# Reshaping a nanobody against an Hpt domain

The target, an Hpt domain protein from Oceanospirillales: MLNLESLHEMVGNDPDMVKELLGQFIETTQDDMRNLQDAIAAGNTRDVAGLAHRIKGSCFVVGASQLAEFADLLERDGREDNASRFDDLSSKIAAEFQQVLNAIDKLR

The starting nanobody: EVQLVESGGGLVQAGGSLRLFCAASGFTVDDYLIAWLRQAPGKRREWVALIYLGDVTLYADSVKDRFTISRDNAKNTVSLQMNSLKPEDTAIYFCARNGSSSRVLWGQGTQVTVSS

Predicted complex (target, then binder):
């Protein structure tokens, strides 16, 4: 689920730095998910694509590949002005994010 | 072709300033975590600063308040402004991108030499 190999290569195994980056991942993704719900409610497919893009990028920091895959699909749909799967994909993103949070908690 | 190219290194007196640039080809810097690292002679490569989505920035304690990392999406570059330079900052400076896999993409490095 999580893969921290790339992060460790760049910043080493310093527990305080890894904890800080994981905290930044959590905070950033929670903010993006809140904004994503607003964009879906407003029917703003361009904003949905941009927010999904941001979530995908944050996932690369921690190696959350399944979450990145759902975000990638949502990004593609938003760029294609296709809202038909927004509710389904956003629900999958929320569920997978919770699994990632659980995995991060187990590392503490 | 996917690559990172560092530039802006050189010789500078202690207390001086220098600005490094990391130019990306084949990908958009905004999509990734980009970091600066450095390697002094005989030492392990160490992390210096990083930037990623939402302009989140983090710094190693040794450079905090002296170095500033920033991103220019129009030029597809990341830069490192280095102020109040010390002889201890002498190193080869590398930029790196985290990979979508387990592989990190490294630049070739640019030499920074700080004389007393």
């Amino acid at each position: 689920m999580l893969n921290l190999e790339s992060l460790h290569e760049m910043v080493g195994n310093d527990p305080d730095m890894v904890k800080e980056l994981l905290g930044q991942f959590i905070e950033t993704t929670q903010d993006d998910m809140r904004n994503l719900q607003d964009a879906i409610a407003a029917g703003n497919t361009r904003d949905v694509a941009g927010l999904a893009h941001r979530i995908k990028g944050s996932c690369f920091v921690v190696g959350a590949s399944q979450l990145a895959e759902f975000a990638d699909l949502l990004e593609r749909d938003g760029r294609e002005d296709n809202a038909s799967r927004f509710d389904d994909l956003s629900s999958k993103i929320a569920a997978e994010f919770q699994q990632v949070l659980n995995a991060i908690d187990k590392l503490r | 072709e996917v690559q990172l190219v560092e530039s802006g290194g050189g010789l500078v007196q202690a207390g001086g300033s220098l600005r490094l640039f990391c130019a990306a080809s084949g990908f958009t810097v905004d999509d990734y975590l980009i970091a600066w690292l450095r390697q002094a002679p005989g030492k392990r490569r160490e992390w210096v600063a990083l930037i990623y989505l939402g302009d989140v920035t983090l710094y190693a304690d040794s450079v905090k308040d002296r170095f500033t990392i920033s991103r220019d999406n129009a030029k597809n570059t990341v830069s490192l402004q280095m102020n109040s330079l010390k002889p201890e900052d002498t190193a080869i400076y590398f930029c790196a991108r985290n990979g979508s896999s387990s592989r990190v993409l490294w630049g070739q490095g640019t030499q920074v030499t700080v004389s007393s």

The site was largely helical. The target's Met10, Val11, Met17, Leu21, Phe60 and Val61 formed a nonpolar patch, bordered by Glu9, Glu20, Gln24 and His53. The binder covered it with all three CDR loops and the framework residues Trp47 and Trp106. Numbering runs sequentially along each chain, without an antibody scheme.

All structures and effects on binding were computed predictions, not measurements. Each design was built on the baseline, the best sequence up to that point, and compared with it.

## L53V

The binder's Leu53, in CDR2, lay against the target's Gly57 and Ser58. Following L53V, the complex showed essentially unchanged predicted binding, and the baseline stayed. Valine kept both contacts and added the target's Arg54, suggesting that a shorter nonpolar side chain could cover this surface adequately.

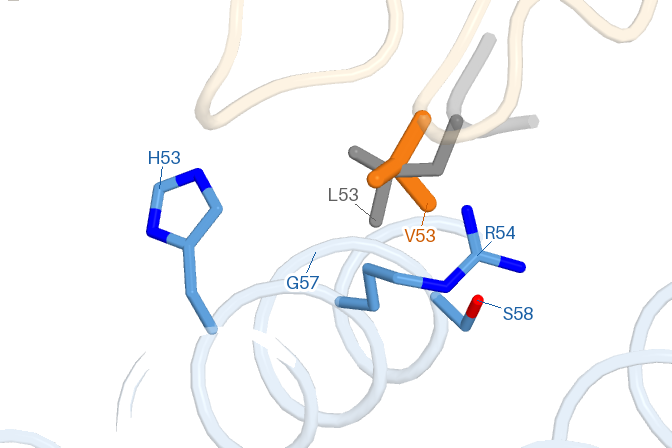
L53V beside His53, Arg54, Gly57 and Ser58, with the old side chain gray, the new one orange and target residues blue. Here and below, any dashes link polar atoms that lie close in one sampled model; some don't hold up in repeat predictions, and the text doesn't count them.

## N98L

Asn98, in the binder's CDR3, formed a hydrogen bond to the backbone of the target's Phe60. Against the baseline, the N98L variant roughly tied on predicted affinity and was not kept. Leucine met the target's Ser6 and Met10, but the pose shifted and the binder's Asp31 left the target's His53. New packing may have just offset the lost hydrogen bonds.

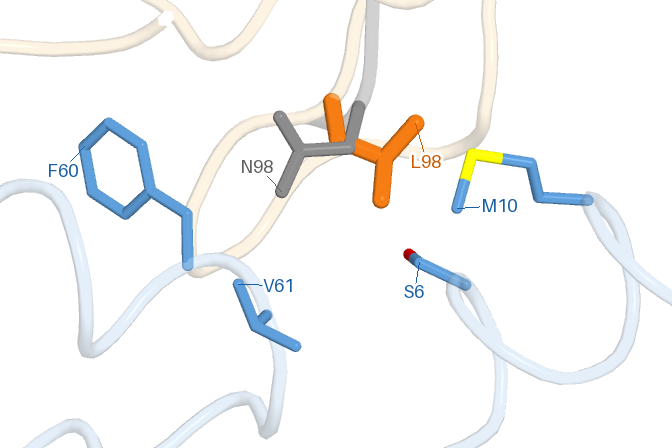
N98L with the target's Ser6, Met10, Phe60 and Val61.

## V56I

The binder's Val56, in CDR2, rested on the target's Gln24. When modeled, V56I appeared to leave binding about the same, so valine stayed. Isoleucine touched the same glutamine, and its extra carbon found no new partner.

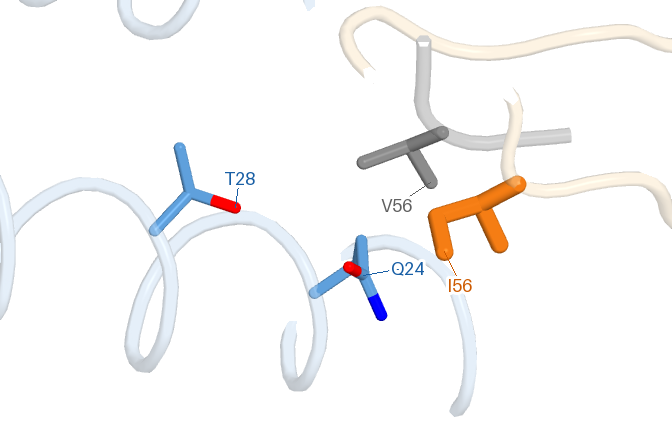
V56I with the target's Gln24 and Thr28.

## N98P

This design also replaced the binder's Asn98, with its bond to the target's Phe60 backbone. Following N98P, the complex showed improved predicted binding and became the baseline. Proline nestled against the target's Met10, Phe60 and Val61, while the binder's Tyr32 reached the target's Gly57. The compact ring probably suited this nonpolar patch, and may also have steadied CDR3 by restricting its backbone.

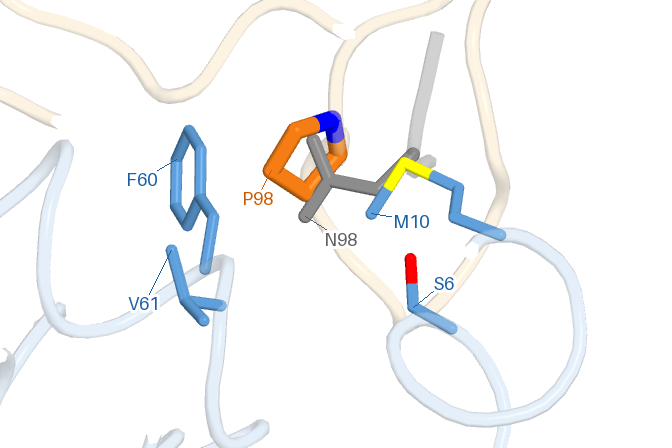
N98P with the target's Ser6, Met10, Phe60 and Val61.

## S100L

The binder's Ser100, in CDR3, touched only the target's Phe60. The S100L variant beat the baseline on predicted affinity and was carried forward. Leucine spread across the target's Cys59, Phe60, Gly63, Ser65 and Ala68, and the backbone of the binder's Gly99 gained a hydrogen bond to the target's Ser6. Leucine likely buried surface that serine was too short to cover.

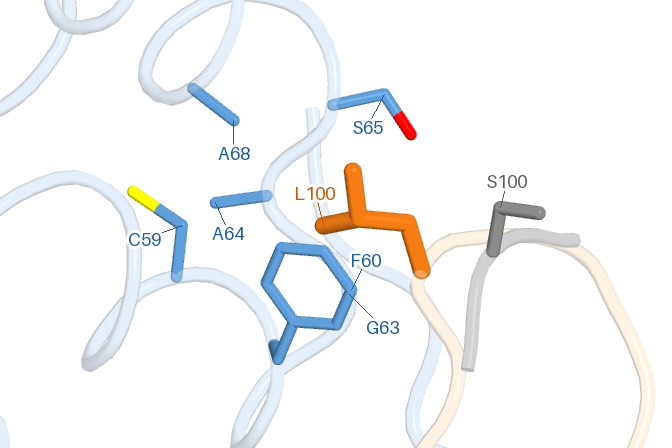
S100L with the target's Cys59, Phe60, Gly63, Ala64, Ser65 and Ala68, the old binder laid onto the new pose.

## L53I and V104H

The binder's Leu53 now touched the target's Thr28 and Ser58, while its Val104, in CDR3, sat on the target's Ser6, Glu9 and Met10. Modeled together, L53I and V104H appeared to impair binding and were dropped. Isoleucine kept only Ser58. Histidine retained valine's partners and bonded to the Ser6 backbone, but Gly99 of the binder lost its own bond to that serine. Either swap could have been responsible.

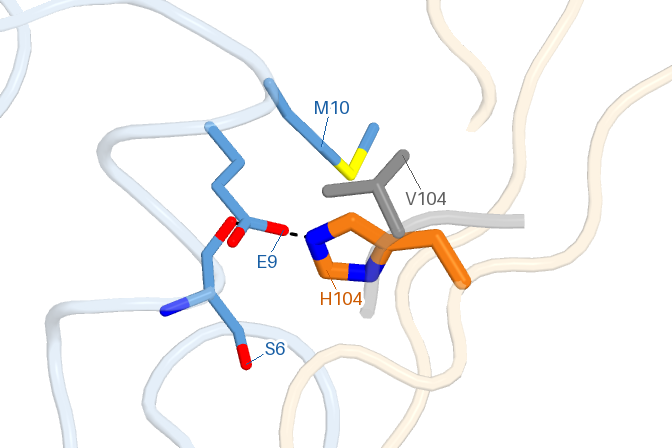
V104H with the target's Ser6, Glu9 and Met10.

## P98L and L100P

The binder's Pro98 contacted the target's Met10 and Phe60, and its Leu100 covered the patch from Cys59 to Ala68. Following P98L and L100P, the complex showed weaker predicted binding, and the baseline stood. The pose moved: Leu98 met the target's Ser6, Leu7, Met10 and Val61, while Pro100 kept only Phe60. Moving the proline along the loop apparently did not preserve its benefit, although both swaps had displaced a favorable residue.

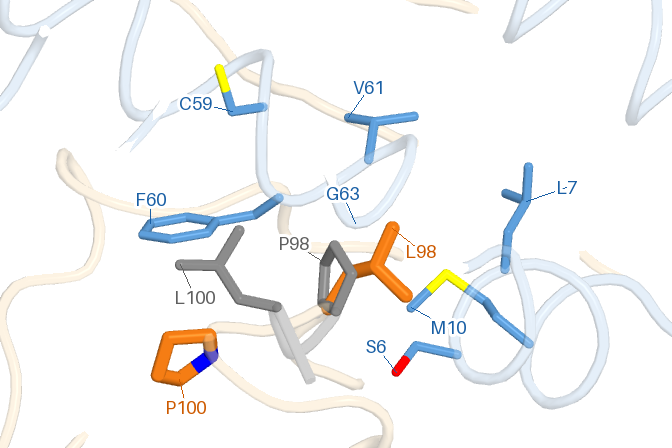
P98L and L100P with the target's Ser6, Leu7, Met10, Cys59, Phe60, Val61 and Gly63.

## V104K

The binder's Val104, lying on the target's Ser6, Glu9 and Met10, was now changed alone. Against the baseline, V104K lost on predicted affinity and was set aside. Lysine touched only Glu9, without a salt bridge, and the binder's Trp106 lost its hydrogen bond to that glutamate. The nearby opposite charge apparently could not replace valine's close fit.

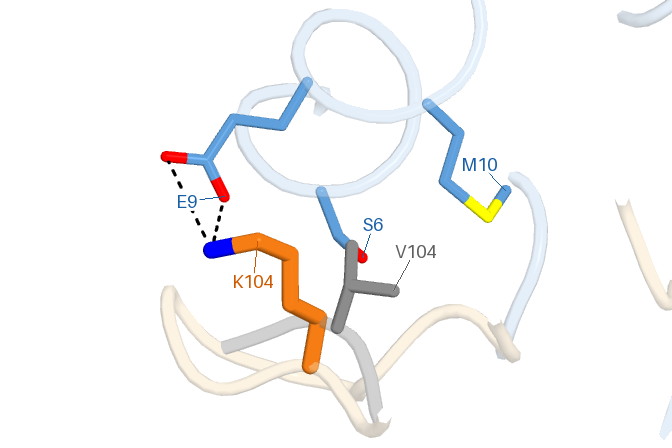
V104K with the target's Ser6, Glu9 and Met10.

## L33Y and A96K

The binder's Leu33, in CDR1, contacted the target's Leu21 and Val61, and its Ala96, in CDR3, grazed Met10. In the model, L33Y with A96K appeared to impair binding severely, so neither was kept. Tyrosine added the target's Met10 and Phe60, and lysine bonded to the Glu9 backbone. However, the binder's Asp31 lost packing against the target's His53 and Arg54. Added bulk or a partly buried charge may have disturbed the fit.

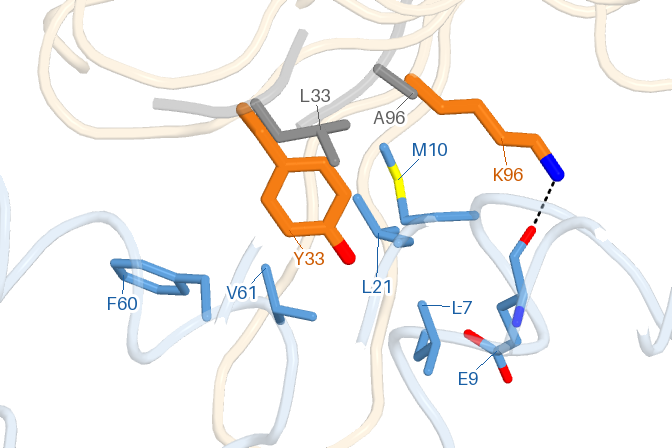
L33Y and A96K with the target's Leu7, Glu9, Met10, Leu21, Phe60 and Val61.

## L58K and R103G

The binder's Leu58, in CDR2, lay on the target's Met17, Glu20 and Leu21, while its Arg103, in CDR3, only brushed Glu9. Following L58K and R103G, the complex showed greatly improved predicted binding, and both swaps entered the baseline.

Lysine still packed against Met17 and Glu20 and formed a salt bridge with the latter. Glycine just skimmed the target's Ser6, and the binder's Trp47 gained a hydrogen bond to the target's Asp14. Lysine's nonpolar stem and charged tip plausibly suited this boundary between greasy and acidic surface. Glycine may also have relaxed CDR3, and neither swap was tested alone.

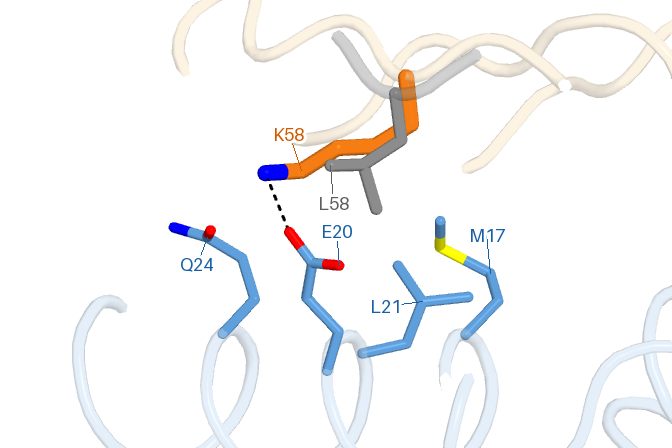
L58K with the target's Met17, Glu20, Leu21 and Gln24.

## P98A

The binder's Pro98 now sat against the target's Met10, Phe60 and Val61. Against the new baseline, P98A lost heavily on predicted affinity, and proline stayed. Alanine made only glancing contact with the target, and the binder's Asp31, Tyr32 and Leu33 each lost a partner. The ring probably both filled space and helped position neighboring CDR1.

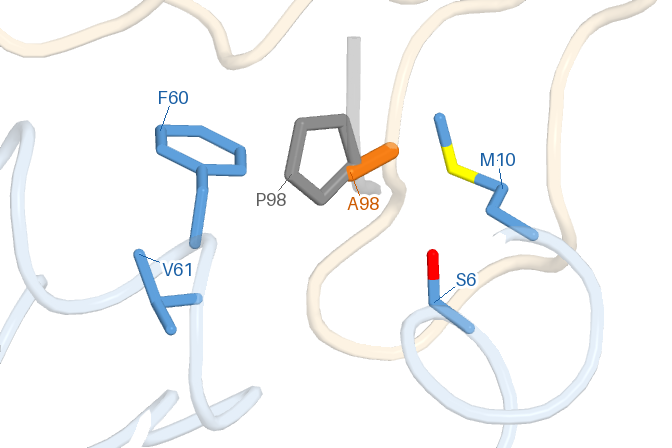
P98A with the target's Ser6, Met10, Phe60 and Val61.

## V104Y

The binder's Val104 still touched the target's Ser6, Glu9 and Met10. The modeled V104Y swap appeared to weaken binding and was discarded. Tyrosine lost Ser6, and distant hydrogen bonds to the target's His53 and Asp14 disappeared, though other polar contacts formed. As with histidine and lysine, a larger side chain seemed to fit less well than valine.

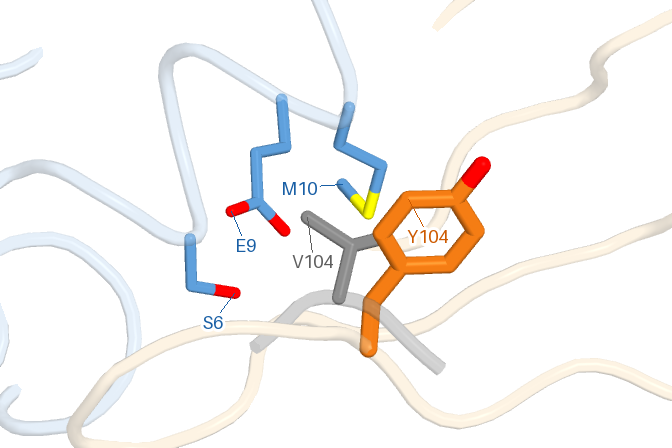
V104Y with the target's Ser6, Glu9 and Met10.

## L100Y

The binder's Leu100 covered the target's Cys59, Phe60, Gly63 and Ala68. Following L100Y, the complex showed impaired predicted binding, so leucine remained. Tyrosine found no stable contact with the target, perhaps because its long, flat ring could not settle where branched leucine did.

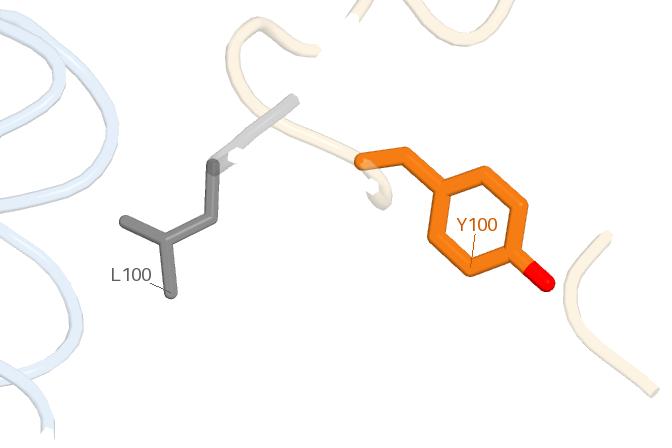
L100Y, with the old binder laid onto the new pose and no target residue near enough to draw.

## R97Y

Arg97, in the binder's CDR3, leaned on the target's Phe60. Against the baseline, R97Y fell far behind on predicted affinity and was dropped. Tyrosine also touched Phe60, while the binder's Pro98 slipped off the target's Val61. These modest contact changes did not explain so large a loss.

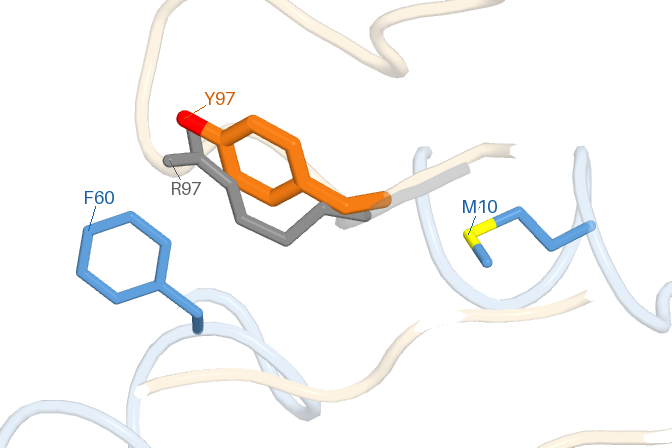
R97Y with the target's Met10 and Phe60.

## D30P

The binder's Asp30, in CDR1, scarcely reached the target's His53. When modeled, D30P appeared to impair binding, and the baseline was retained. Proline made no lasting contact, and the binder's distant Trp47, Leu50 and Lys58 each lost an interaction. A constrained CDR1 backbone may have altered how the nanobody sat.

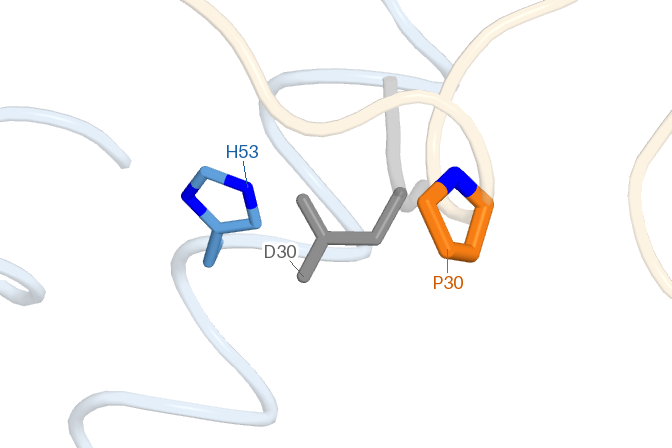
D30P with the target's His53.

## G54S and P98F

The binder's Gly54, in CDR2, grazed the target's Arg54, and its Pro98 contacted Met10, Phe60 and Val61. Following G54S and P98F, the complex showed much weaker predicted binding, and both were rejected. Serine packed against Arg54 and phenylalanine against the target's Ser6, Met10 and Phe60, but the pose shifted, detaching the binder's Asp31 from His53 and Arg54. Losing proline was a plausible cause, given P98A, though serine may have contributed.

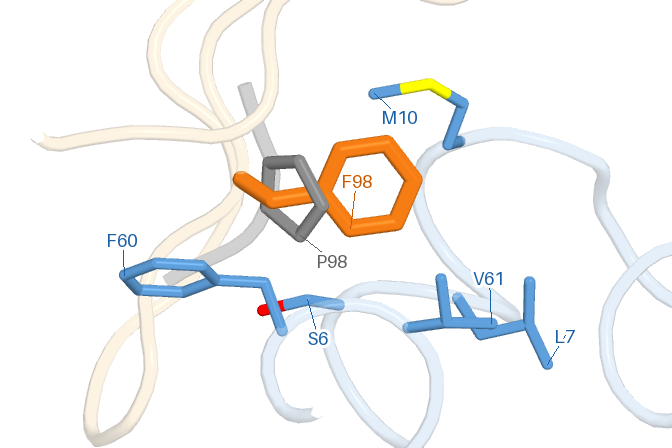
P98F with the target's Ser6, Leu7, Met10, Phe60 and Val61.

## L53F and G99S

The binder's Leu53 now lay on the target's Arg54 and Ser58, and its Gly99 backbone bonded to Ser6. Against the baseline, the L53F and G99S variant lost by a wide margin on predicted affinity and was not kept. Phenylalanine added the target's Thr28 and serine preserved the backbone bond, yet hydrogen bonds to the target's His53 and Asp14 vanished. Aromatic bulk or the loss of glycine's flexibility could have been responsible.

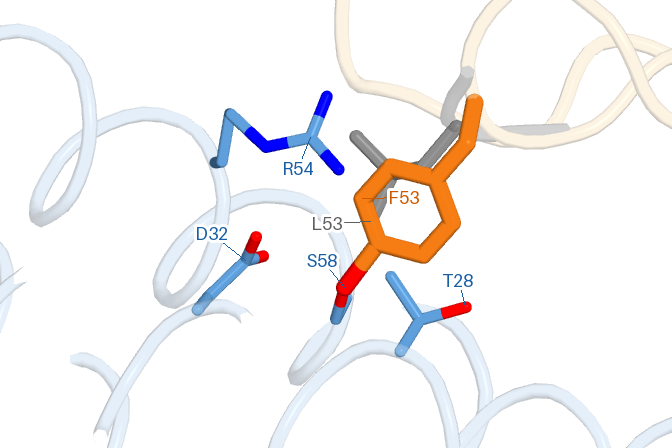
L53F with the target's Thr28, Asp32, Arg54 and Ser58.

## L53S and L100P

The binder's Leu53 rested on the target's Arg54 and Ser58, and its Leu100 on Cys59, Phe60, Gly63 and Ala68. Modeled together, L53S and L100P appeared to impair binding, leaving the baseline in place. Serine hydrogen-bonded to the target's Thr28, and proline again reached only Phe60. The new polar contacts probably could not repay the packing surrendered by the leucines.

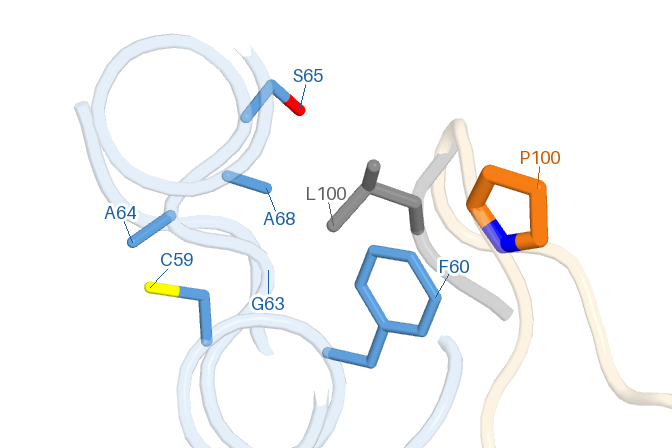
L100P with the target's Cys59, Phe60, Gly63, Ala64, Ser65 and Ala68.

## The resulting nanobody

The best design carried L58K, N98P, S100L and R103G. Its predicted binding was far better than that of the start, with a confidently modeled interface.

Its sequence: EVQLVESGGGLVQAGGSLRLFCAASGFTVDDYLIAWLRQAPGKRREWVALIYLGDVTKYADSVKDRFTISRDNAKNTVSLQMNSLKPEDTAIYFCARPGLSSGVLWGQGTQVTVSS

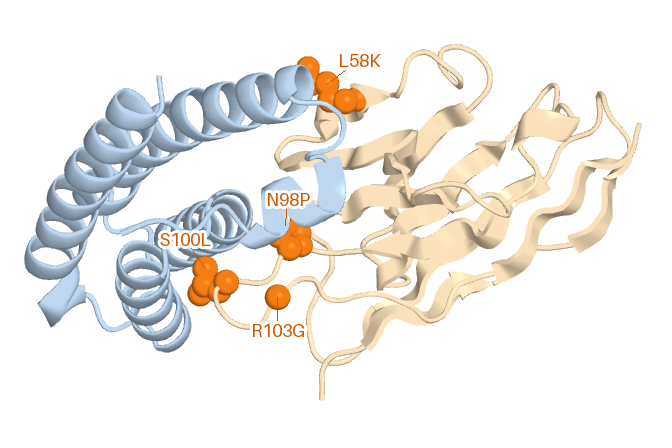
The final complex, with the target pale blue, the binder pale orange and the changed side chains as orange spheres.

## What the target wants from a binder

The predictions favored closely fitted nonpolar side chains in the binder's CDR3: proline at 98 against the target's Met10, Phe60 and Val61, leucine at 100 between Cys59 and Ala68, and valine at 104 over Ser6, Glu9 and Met10. The binder's Leu33 and Leu50 completed this core, and its Arg97 was worth keeping.

At the rim, they favored lysine at binder position 58, facing the target's Glu20, in combination with glycine at 103. The best model also paired the binder's Asp31 with the target's His53 and Arg54, Trp47 with Asp14, and Trp106 with Glu9. Binder positions 53 and 56 tolerated valine and isoleucine, respectively.

The predictions argued against replacing the binder's Pro98, enlarging Val104, placing tyrosine at 97 or 100, or putting proline at 30. Extra local contacts were a poor guide when established ones elsewhere were lost.